# Side-chain edits in a minibinder against a HicB-like antitoxin

Target sequence: MEKIIIVVGASSDSFGAYGENIDCMFGCGDTPEEAIENAIEGLRMAINSWTEEQIPDILKGEYEFDYKYDTQSILKHYLGIFTDPALKRITGINPKQLHHYASGLKKPRETQRKKIETALNRLGGQLASMKLV

Starting binder sequence: SRAQELVEEAAREVGVPPDLVLAAARNSPRSGLRYLREGGPPSPRAPRAGFNPESVNFSPESEARAERLLEEALRELRQ

Structure prediction before any mutation:
């Protein structure tokens, strides 16, 4: 099973997605899901334009998409959505440090990157399980 | 075609290869141009070898003009 790796990045209010290990994927959108869909559509358009001989080997068998998020770009995007106090509550990390990560002045160590990832995943799970009355 | 000319003009305005600017803006010129200006450039493996994503730098005025050009190009393609 081949894995096509899609990297998702963000600006202040938009997202981009591209293939890490395949050249013909790129798309943007207002959400990560839109960016991913547009990148995959770009791949489909390329495949439809190729002869069978031109199709890269990674695409000829079974493959699936795997997703990675660019930490700096995602932080840059979410710092425009949440207040600094909210970011502190969600992540447990000083907002000034999160801004340094978003700007690229500092790169988080692996432990800090995992802390951010865990906090965002926890929030996502809470949001997805909510029922309103 | 007129749509292709508009895409090429937008590409020149923002300093991005035409196929890349169209790929970024295909669904929404606003979202695509904002990503190119503020987000991260696509990896060097994205659709055009030889393009340096780190050199992308265009003004808000160029962004607005390119957006209008791309919106018109997309309207032409939908006719």
């Amino acid at each position: 099973m081949e894995k096509i790796i899609i990297v998702v990045g963000a600006s202040s209010d938009s997202f981009g997605a591209y293939g890490e290990n395949i050249d013909c994927m790129f798309g943007c959108g207002d959400t990560p899901e839109e960016a991913i869909e547009n990148a995959i559509e770009g791949l489909r358009m390329a495949i439809n334009s190729w002869t069978e001989e031109q199709i890269p080997d990674i695409l000829k068998g079974e493959y699936e998409f795997d997703y990675k998020y660019d930490t700096q770009s995602i932080l840059k995007h979410y710092l425009g959505i949440f207040t600094d106090p909210a970011l502190k509550r969600i992540t447990g990390i000083n907002p000034k440090q999160l801004h340094h990560y978003a700007s690229g002045l500092k790169k988080p160590r692996e432990t800090q990157r995992k802390k951010i990832e865990t906090a965002l995943n926890r929030l996502g799970g809470q949001l997805a399980s909510m029922k309103l009355v | 075609s007129r749509a292709q000319e508009l895409v090429e003009e937008a590409a020149r305005e923002v300093g991005v290869p035409p196929d890349l600017v169209l790929a970024a803006a295909r669904n929404s010129p606003r979202s695509g141009l904002r990503y190119l200006r503020e987000g991260g450039p696509p990896s060097p493996r994205a659709p055009r070898a030889g393009f340096n994503p780190e050199s992308v730098n265009f003004s808000p005025e160029s962004e607005a003009r390119a957006e209008r050009l791309l919106e018109e190009a997309l309207r032409e393609l939908r006719q």

The target is a HicB-like antitoxin domain-containing protein from Bacteroidales, possibly a single domain of it. The site spans strands bearing Tyr18 and Phe26, adjoining loops with Asp13, Asp23 and Asp30, and nearby helices. The 79-residue binder meets it through helix 2, helix 3 and neighboring loops, with binder Tyr35 lying across the strands. All structures and binding effects described here come from computation, not from experiment.

Edits always refer to the binder. Each candidate is built on, and compared with, the running best, initially the starting design.

## p.Asn27Ala and p.Glu38Ile

This pair is predicted to impair binding. In the starting design, loop residue Asn27 rests against target Asn38, while Glu38 in helix 3 contacts target Ser11 and hydrogen-bonds to Ser12. Both replacements remove polar groups, but the candidate cannot be placed reliably, and their effects are inseparable.

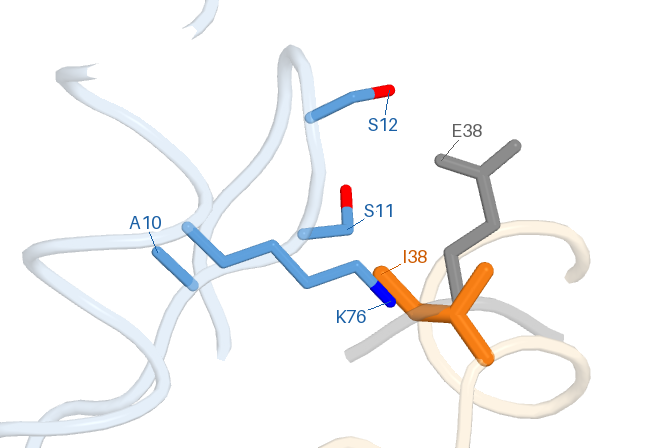
p.Glu38Ile, overlaid on the earlier pose near target Ser11 and Ser12, with the old side chain gray, the new one orange and target residues blue. Dashes in these pictures mark polar contacts in a single prediction; the text follows the consensus of the predictions, so the two can differ.

## p.Ala24Lys

Predicted affinity decreases sharply with p.Ala24Lys. Ala24 in helix 2 lies against target Phe26. The new binding mode is uncertain, but a long, charged side chain probably suits this close hydrophobic contact poorly.

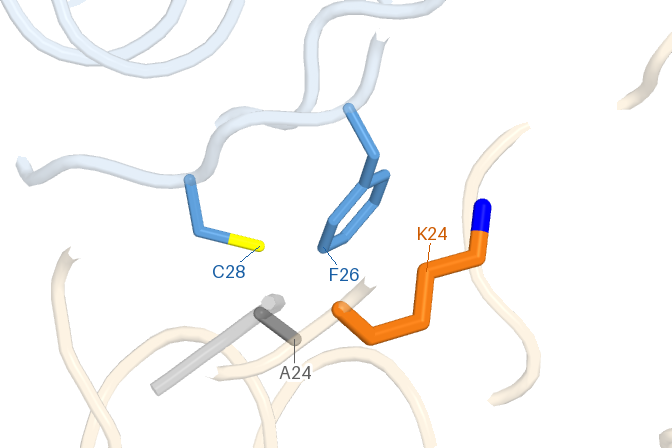
p.Ala24Lys beside target Phe26 and Cys28.

## p.Leu36Val and p.Glu38Asp

Together, these helix 3 edits are computed to be unfavorable. Leu36 only grazes target Phe26, whereas Glu38 engages target Ser11 and Ser12. Shorter side chains may reach less well, although no dependable pose shows this.

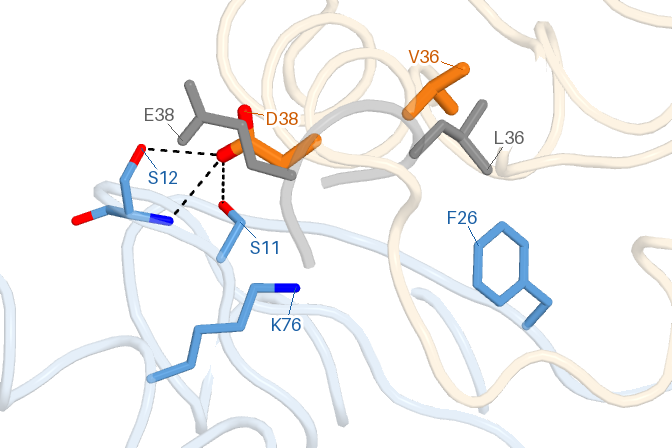
p.Leu36Val and p.Glu38Asp near target Ser11, Ser12 and Phe26.

## p.Ala23Gly

The p.Ala23Gly edit is predicted to weaken binding, leaving the pose unresolved. Glycine removes a methyl group that meets target Phe26 and may also destabilize helix 2.

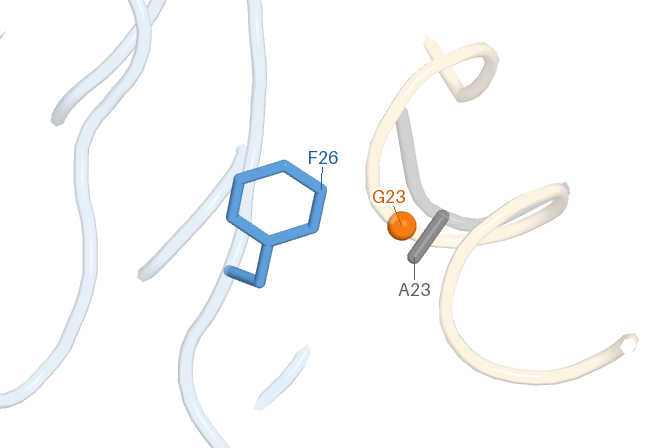
p.Ala23Gly beside target Phe26.

## p.Arg34Lys and p.Arg45Phe

This candidate is predicted to bind more weakly. Arg34 in helix 3 forms a salt bridge with target Asp13; loop residue Arg45 forms one with target Asp23 and hydrogen-bonds to the target Glu20 backbone. Lysine keeps the charge, while phenylalanine can make neither polar interaction. The new contacts are uncertain.

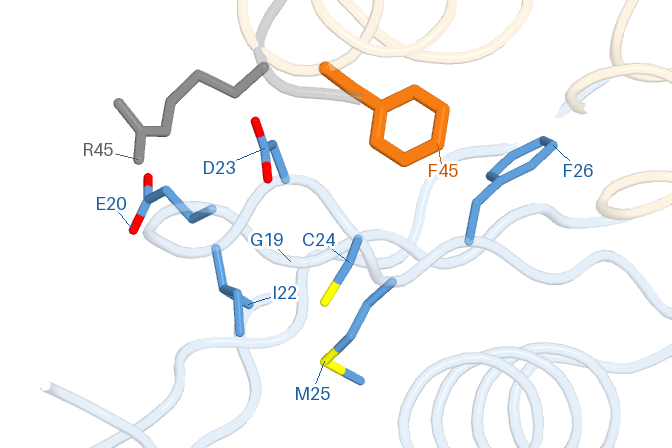
p.Arg45Phe near target Glu20, Ile22 and Asp23.

## p.Leu20Met and p.Ser31Asn

Predicted affinity decreases greatly with this pair. Leu20 in helix 2 leans on target Phe26, and Ser31 in helix 3 sits against target Gly29, hydrogen-bonding to Asp30 and, through its backbone, Ser14. Without a trustworthy pose, the contacts cannot explain the loss.

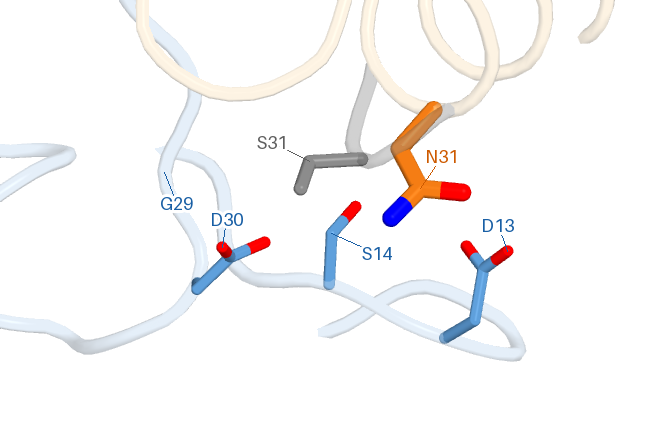
p.Ser31Asn near target Ser14, Gly29 and Asp30.

## p.Pro42Met and p.Arg48Tyr

These loop edits are predicted to strengthen binding substantially. Pro42 only skims target Tyr18 and Phe26, and Arg48 has no stable partner. Now Met42 packs against target Phe26, and Tyr48 against target Cys24 and Phe26. Between them, binder Arg45 gains contact with target Ile22, Ala46 forms a backbone-to-backbone hydrogen bond with target Cys24, and Pro47 also meets that cysteine.

Covering this hydrophobic patch plausibly anchors the whole loop, though neither edit can be credited alone. Both are carried forward in the new running best.

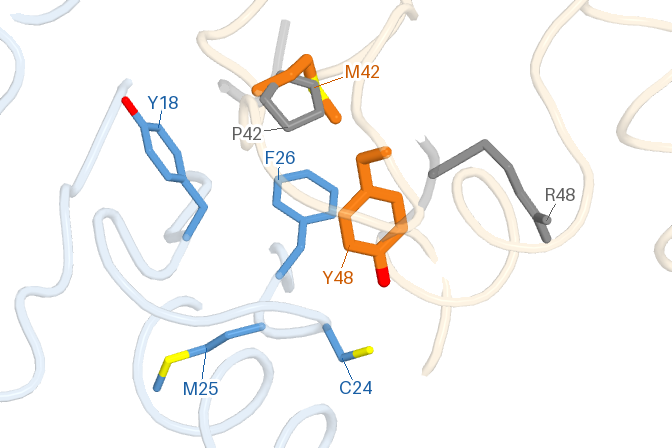
p.Pro42Met and p.Arg48Tyr near target Tyr18, Cys24 and Phe26.

## p.Gly32Ala and p.Met42Arg

The combination is computed to be strongly unfavorable. Ala32 in helix 3 packs against target Cys28, which glycine hardly reaches. Arg42 leaves target Phe26 for a salt bridge with target Asp70, contact with Gln72 and a backbone hydrogen bond to Tyr18, but approaches the likewise positive Lys76. Binder Tyr35 and Glu38 lose hydrogen bonds to target Ser14 and Ser11, respectively. The new polar contacts apparently do not compensate.

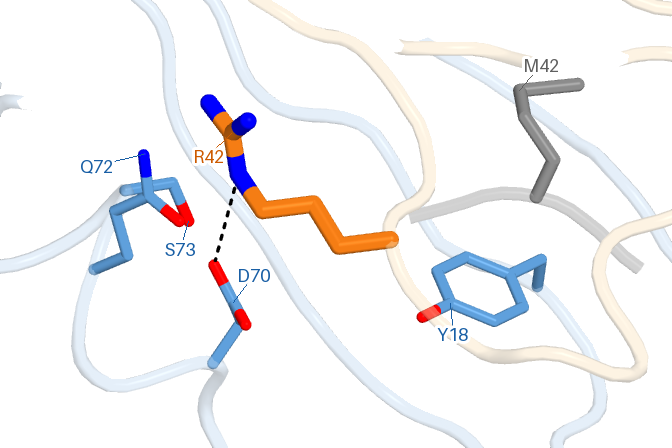
p.Met42Arg near target Tyr18, Asp70 and Gln72, with the old binder overlaid on the new pose.

## p.Arg30His

Predicted affinity is essentially unchanged by p.Arg30His. Arg30 in helix 3 makes salt bridges with target Asp13 and Asp30, whereas histidine merely brushes Asp13. Those bridges therefore seem dispensable, perhaps because water competes for the charges. The running best retains arginine.

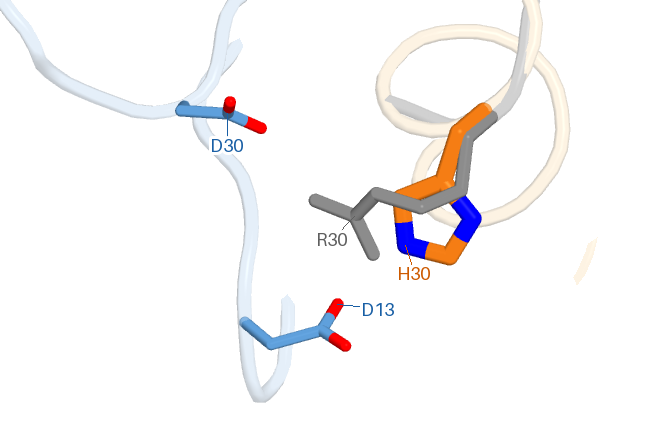
p.Arg30His near target Asp13 and Asp30.

## p.Glu38Gln and p.Pro41Met

This pair is predicted to impair binding. Gln38 keeps contact with target Ser11 and Ser12 and replaces a possible repulsion from target Asp13 with hydrogen bonding. In the loop, Pro41 touches target Gly9, Asp70 and Ser73; Met41 keeps only Asp70 and adds Tyr18. Binder Ala24 also loses contact with target Phe26, so disturbed packing may outweigh any electrostatic relief.

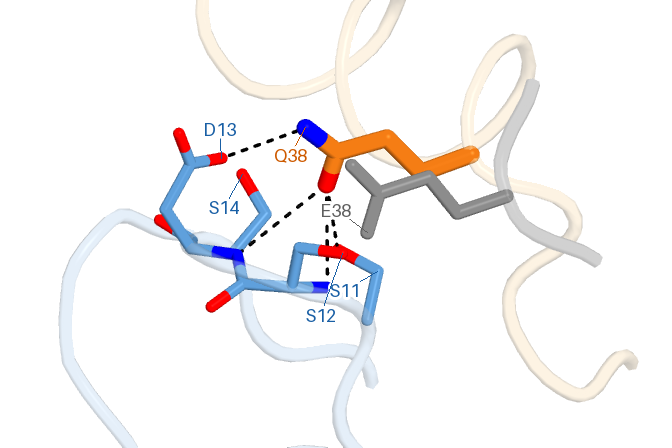
p.Glu38Gln near target Ser11, Ser12 and Asp13.

## p.Ser31Val

The p.Ser31Val edit is computed to be roughly neutral. Valine gives up hydrogen bonds to target Ser14 and Asp30 and packs against target Cys28 and Gly29. Nonpolar contact may offset the lost bonds. Serine stays in the running best.

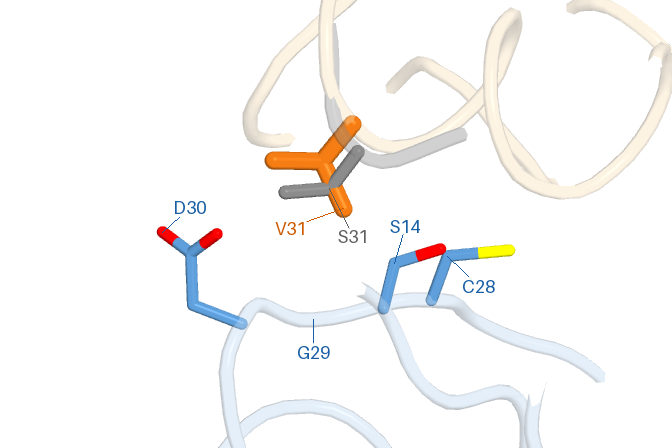
p.Ser31Val near target Cys28, Gly29 and Asp30.

## p.Pro41Tyr and p.Ala46Gly

With these loop edits, the binder is predicted to bind much more weakly. Tyr41 hydrogen-bonds to target Tyr18 but abandons target Gly9 and Ser73. Gly46 loses the backbone bond to target Cys24, and neighboring Arg45 loses packing against target Ile22 and Asp23. Removing a proline and adding a glycine could both loosen the loop.

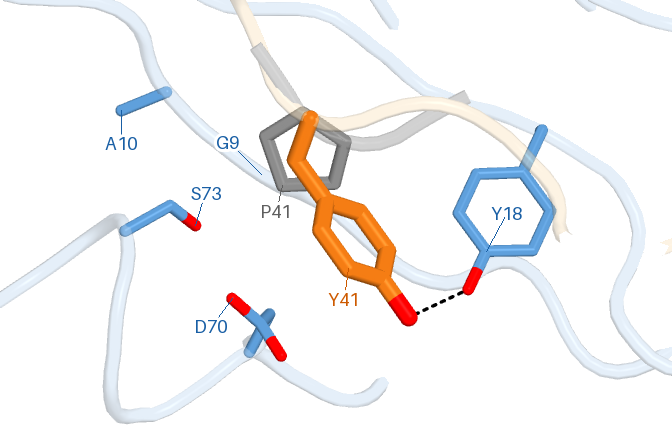
p.Pro41Tyr near target Gly9, Tyr18, Asp70 and Ser73.

## p.Ser31Gln and p.Arg45Tyr

Predicted affinity decreases for this candidate. Gln31 still hydrogen-bonds to target Asp30 and adds a bond to the target Gly29 backbone, although the bond to Ser14 goes. Tyr45 finds no lasting partner, whereas arginine lies along target Asn21 to Asp23 and pairs with the aspartate. That loss is a plausible cause, but is not isolated.

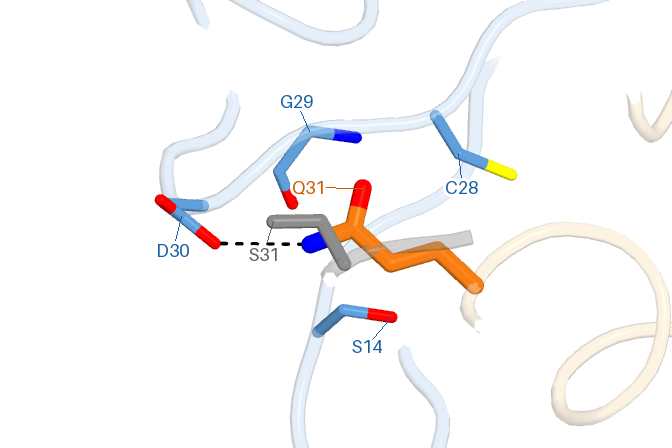
p.Ser31Gln near target Ser14, Gly29 and Asp30.

## p.Ala23Leu and p.Ala24Pro

These helix 2 edits are predicted to weaken binding. Leu23 reaches target Phe26 more fully than alanine does in the running best, and Pro24 keeps contact with the ring, but binder Leu20 loses it. Proline, lacking a backbone NH, may distort the helix.

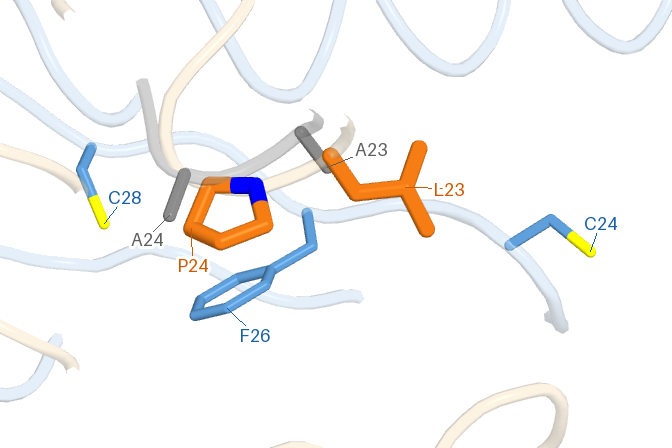
p.Ala23Leu and p.Ala24Pro near target Phe26 and Cys28.

## p.Gly32Arg and p.Pro41Val

This pair is computed to be highly unfavorable, and its placement on the target is uncertain. Arginine may crowd the space between Gly32 and target Cys28, while valine removes the rigid ring that meets target Gly9, Asp70 and Ser73.

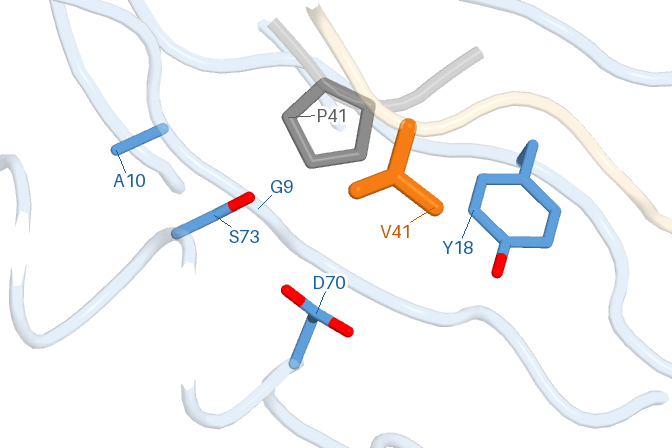
p.Pro41Val near target Gly9, Asp70 and Ser73.

## p.Ala23Ile

Predicted binding is about the same with p.Ala23Ile. Isoleucine turns a marginal contact with target Phe26 into direct packing, suggesting that this position has room for bulk but gains little from it. Alanine is retained.

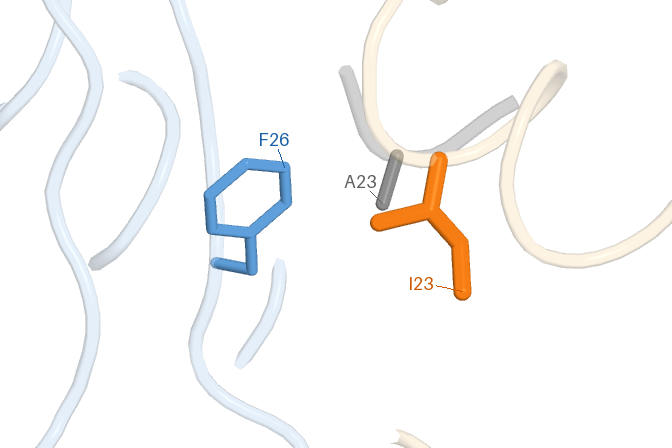
p.Ala23Ile beside target Phe26.

## p.Arg26Tyr and p.Pro41Lys

The two edits are predicted to impair binding severely. Arg26 in helix 2 hydrogen-bonds to the target Asn38 backbone and lies against target Met45. Tyrosine may not reproduce that reach, and lysine removes the proline's constraint on the loop, but no reliable pose distinguishes these explanations.

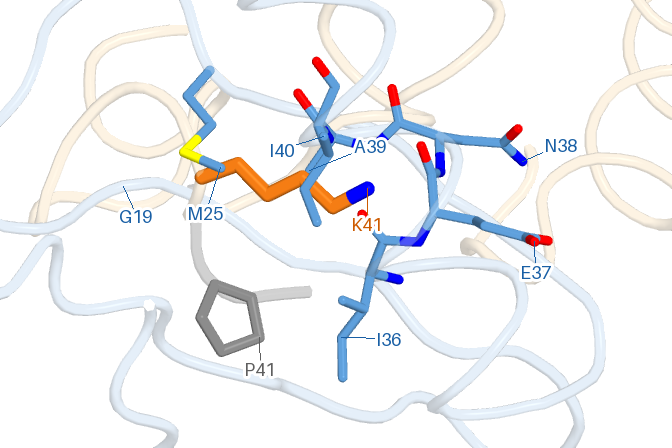
p.Pro41Lys, overlaid on the earlier pose, with target Gly19, Met25 and Ile36 to Ile40 drawn.

## p.Ser28Asn

The p.Ser28Asn edit is predicted to improve binding. Ser28, in the loop between helices 2 and 3, has no consistent target contact. Asparagine hydrogen-bonds to target Asp30 and Glu34, probably because its longer side chain brings a donor within reach of these acids. Binder Asn27 also gains a hydrogen bond to target Glu41. This candidate becomes the running best.

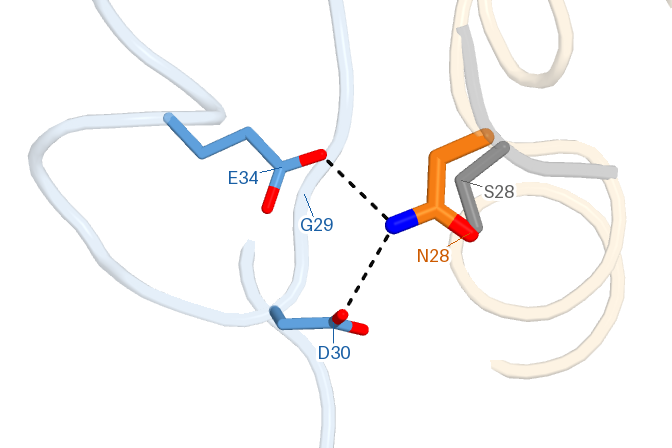
p.Ser28Asn near target Asp30 and Glu34.

## The final design and what the target favors

The best design overall carries p.Ser28Asn, p.Pro42Met and p.Arg48Tyr. It is predicted to bind far more tightly than the starting design, with a confidently modelled interface.

Final binder sequence: SRAQELVEEAAREVGVPPDLVLAAARNNPRSGLRYLREGGPMSPRAPYAGFNPESVNFSPESEARAERLLEEALRELRQ

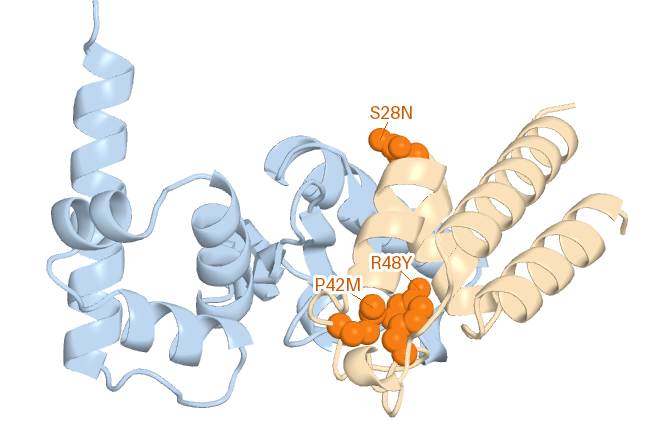
The final complex, with the target pale blue, the binder pale orange and side chains that differ from the start as orange spheres.

The predictions favor hydrophobic cover around target Phe26 and Cys24, supplied by binder Leu20, Ala24, Tyr35, Met42 and Tyr48. Tyr35 contacts the strands broadly but is never varied. At the acidic rim, they favor hydrogen-bond donors: binder Asn28 toward target Asp30 and Glu34, and binder Arg45 toward target Asp23.

Binder Gly32, Glu38, Pro41, Arg45 and Ala46 appear worth keeping, although their replacements all occur in paired edits. Binder positions 23, 30 and 31 tolerate isoleucine, histidine and valine, respectively, without predicted gain. The predictions argue against long, charged side chains facing target Phe26, glycine or proline in helix 2, and edits that loosen the loop from binder Pro41 to Tyr48.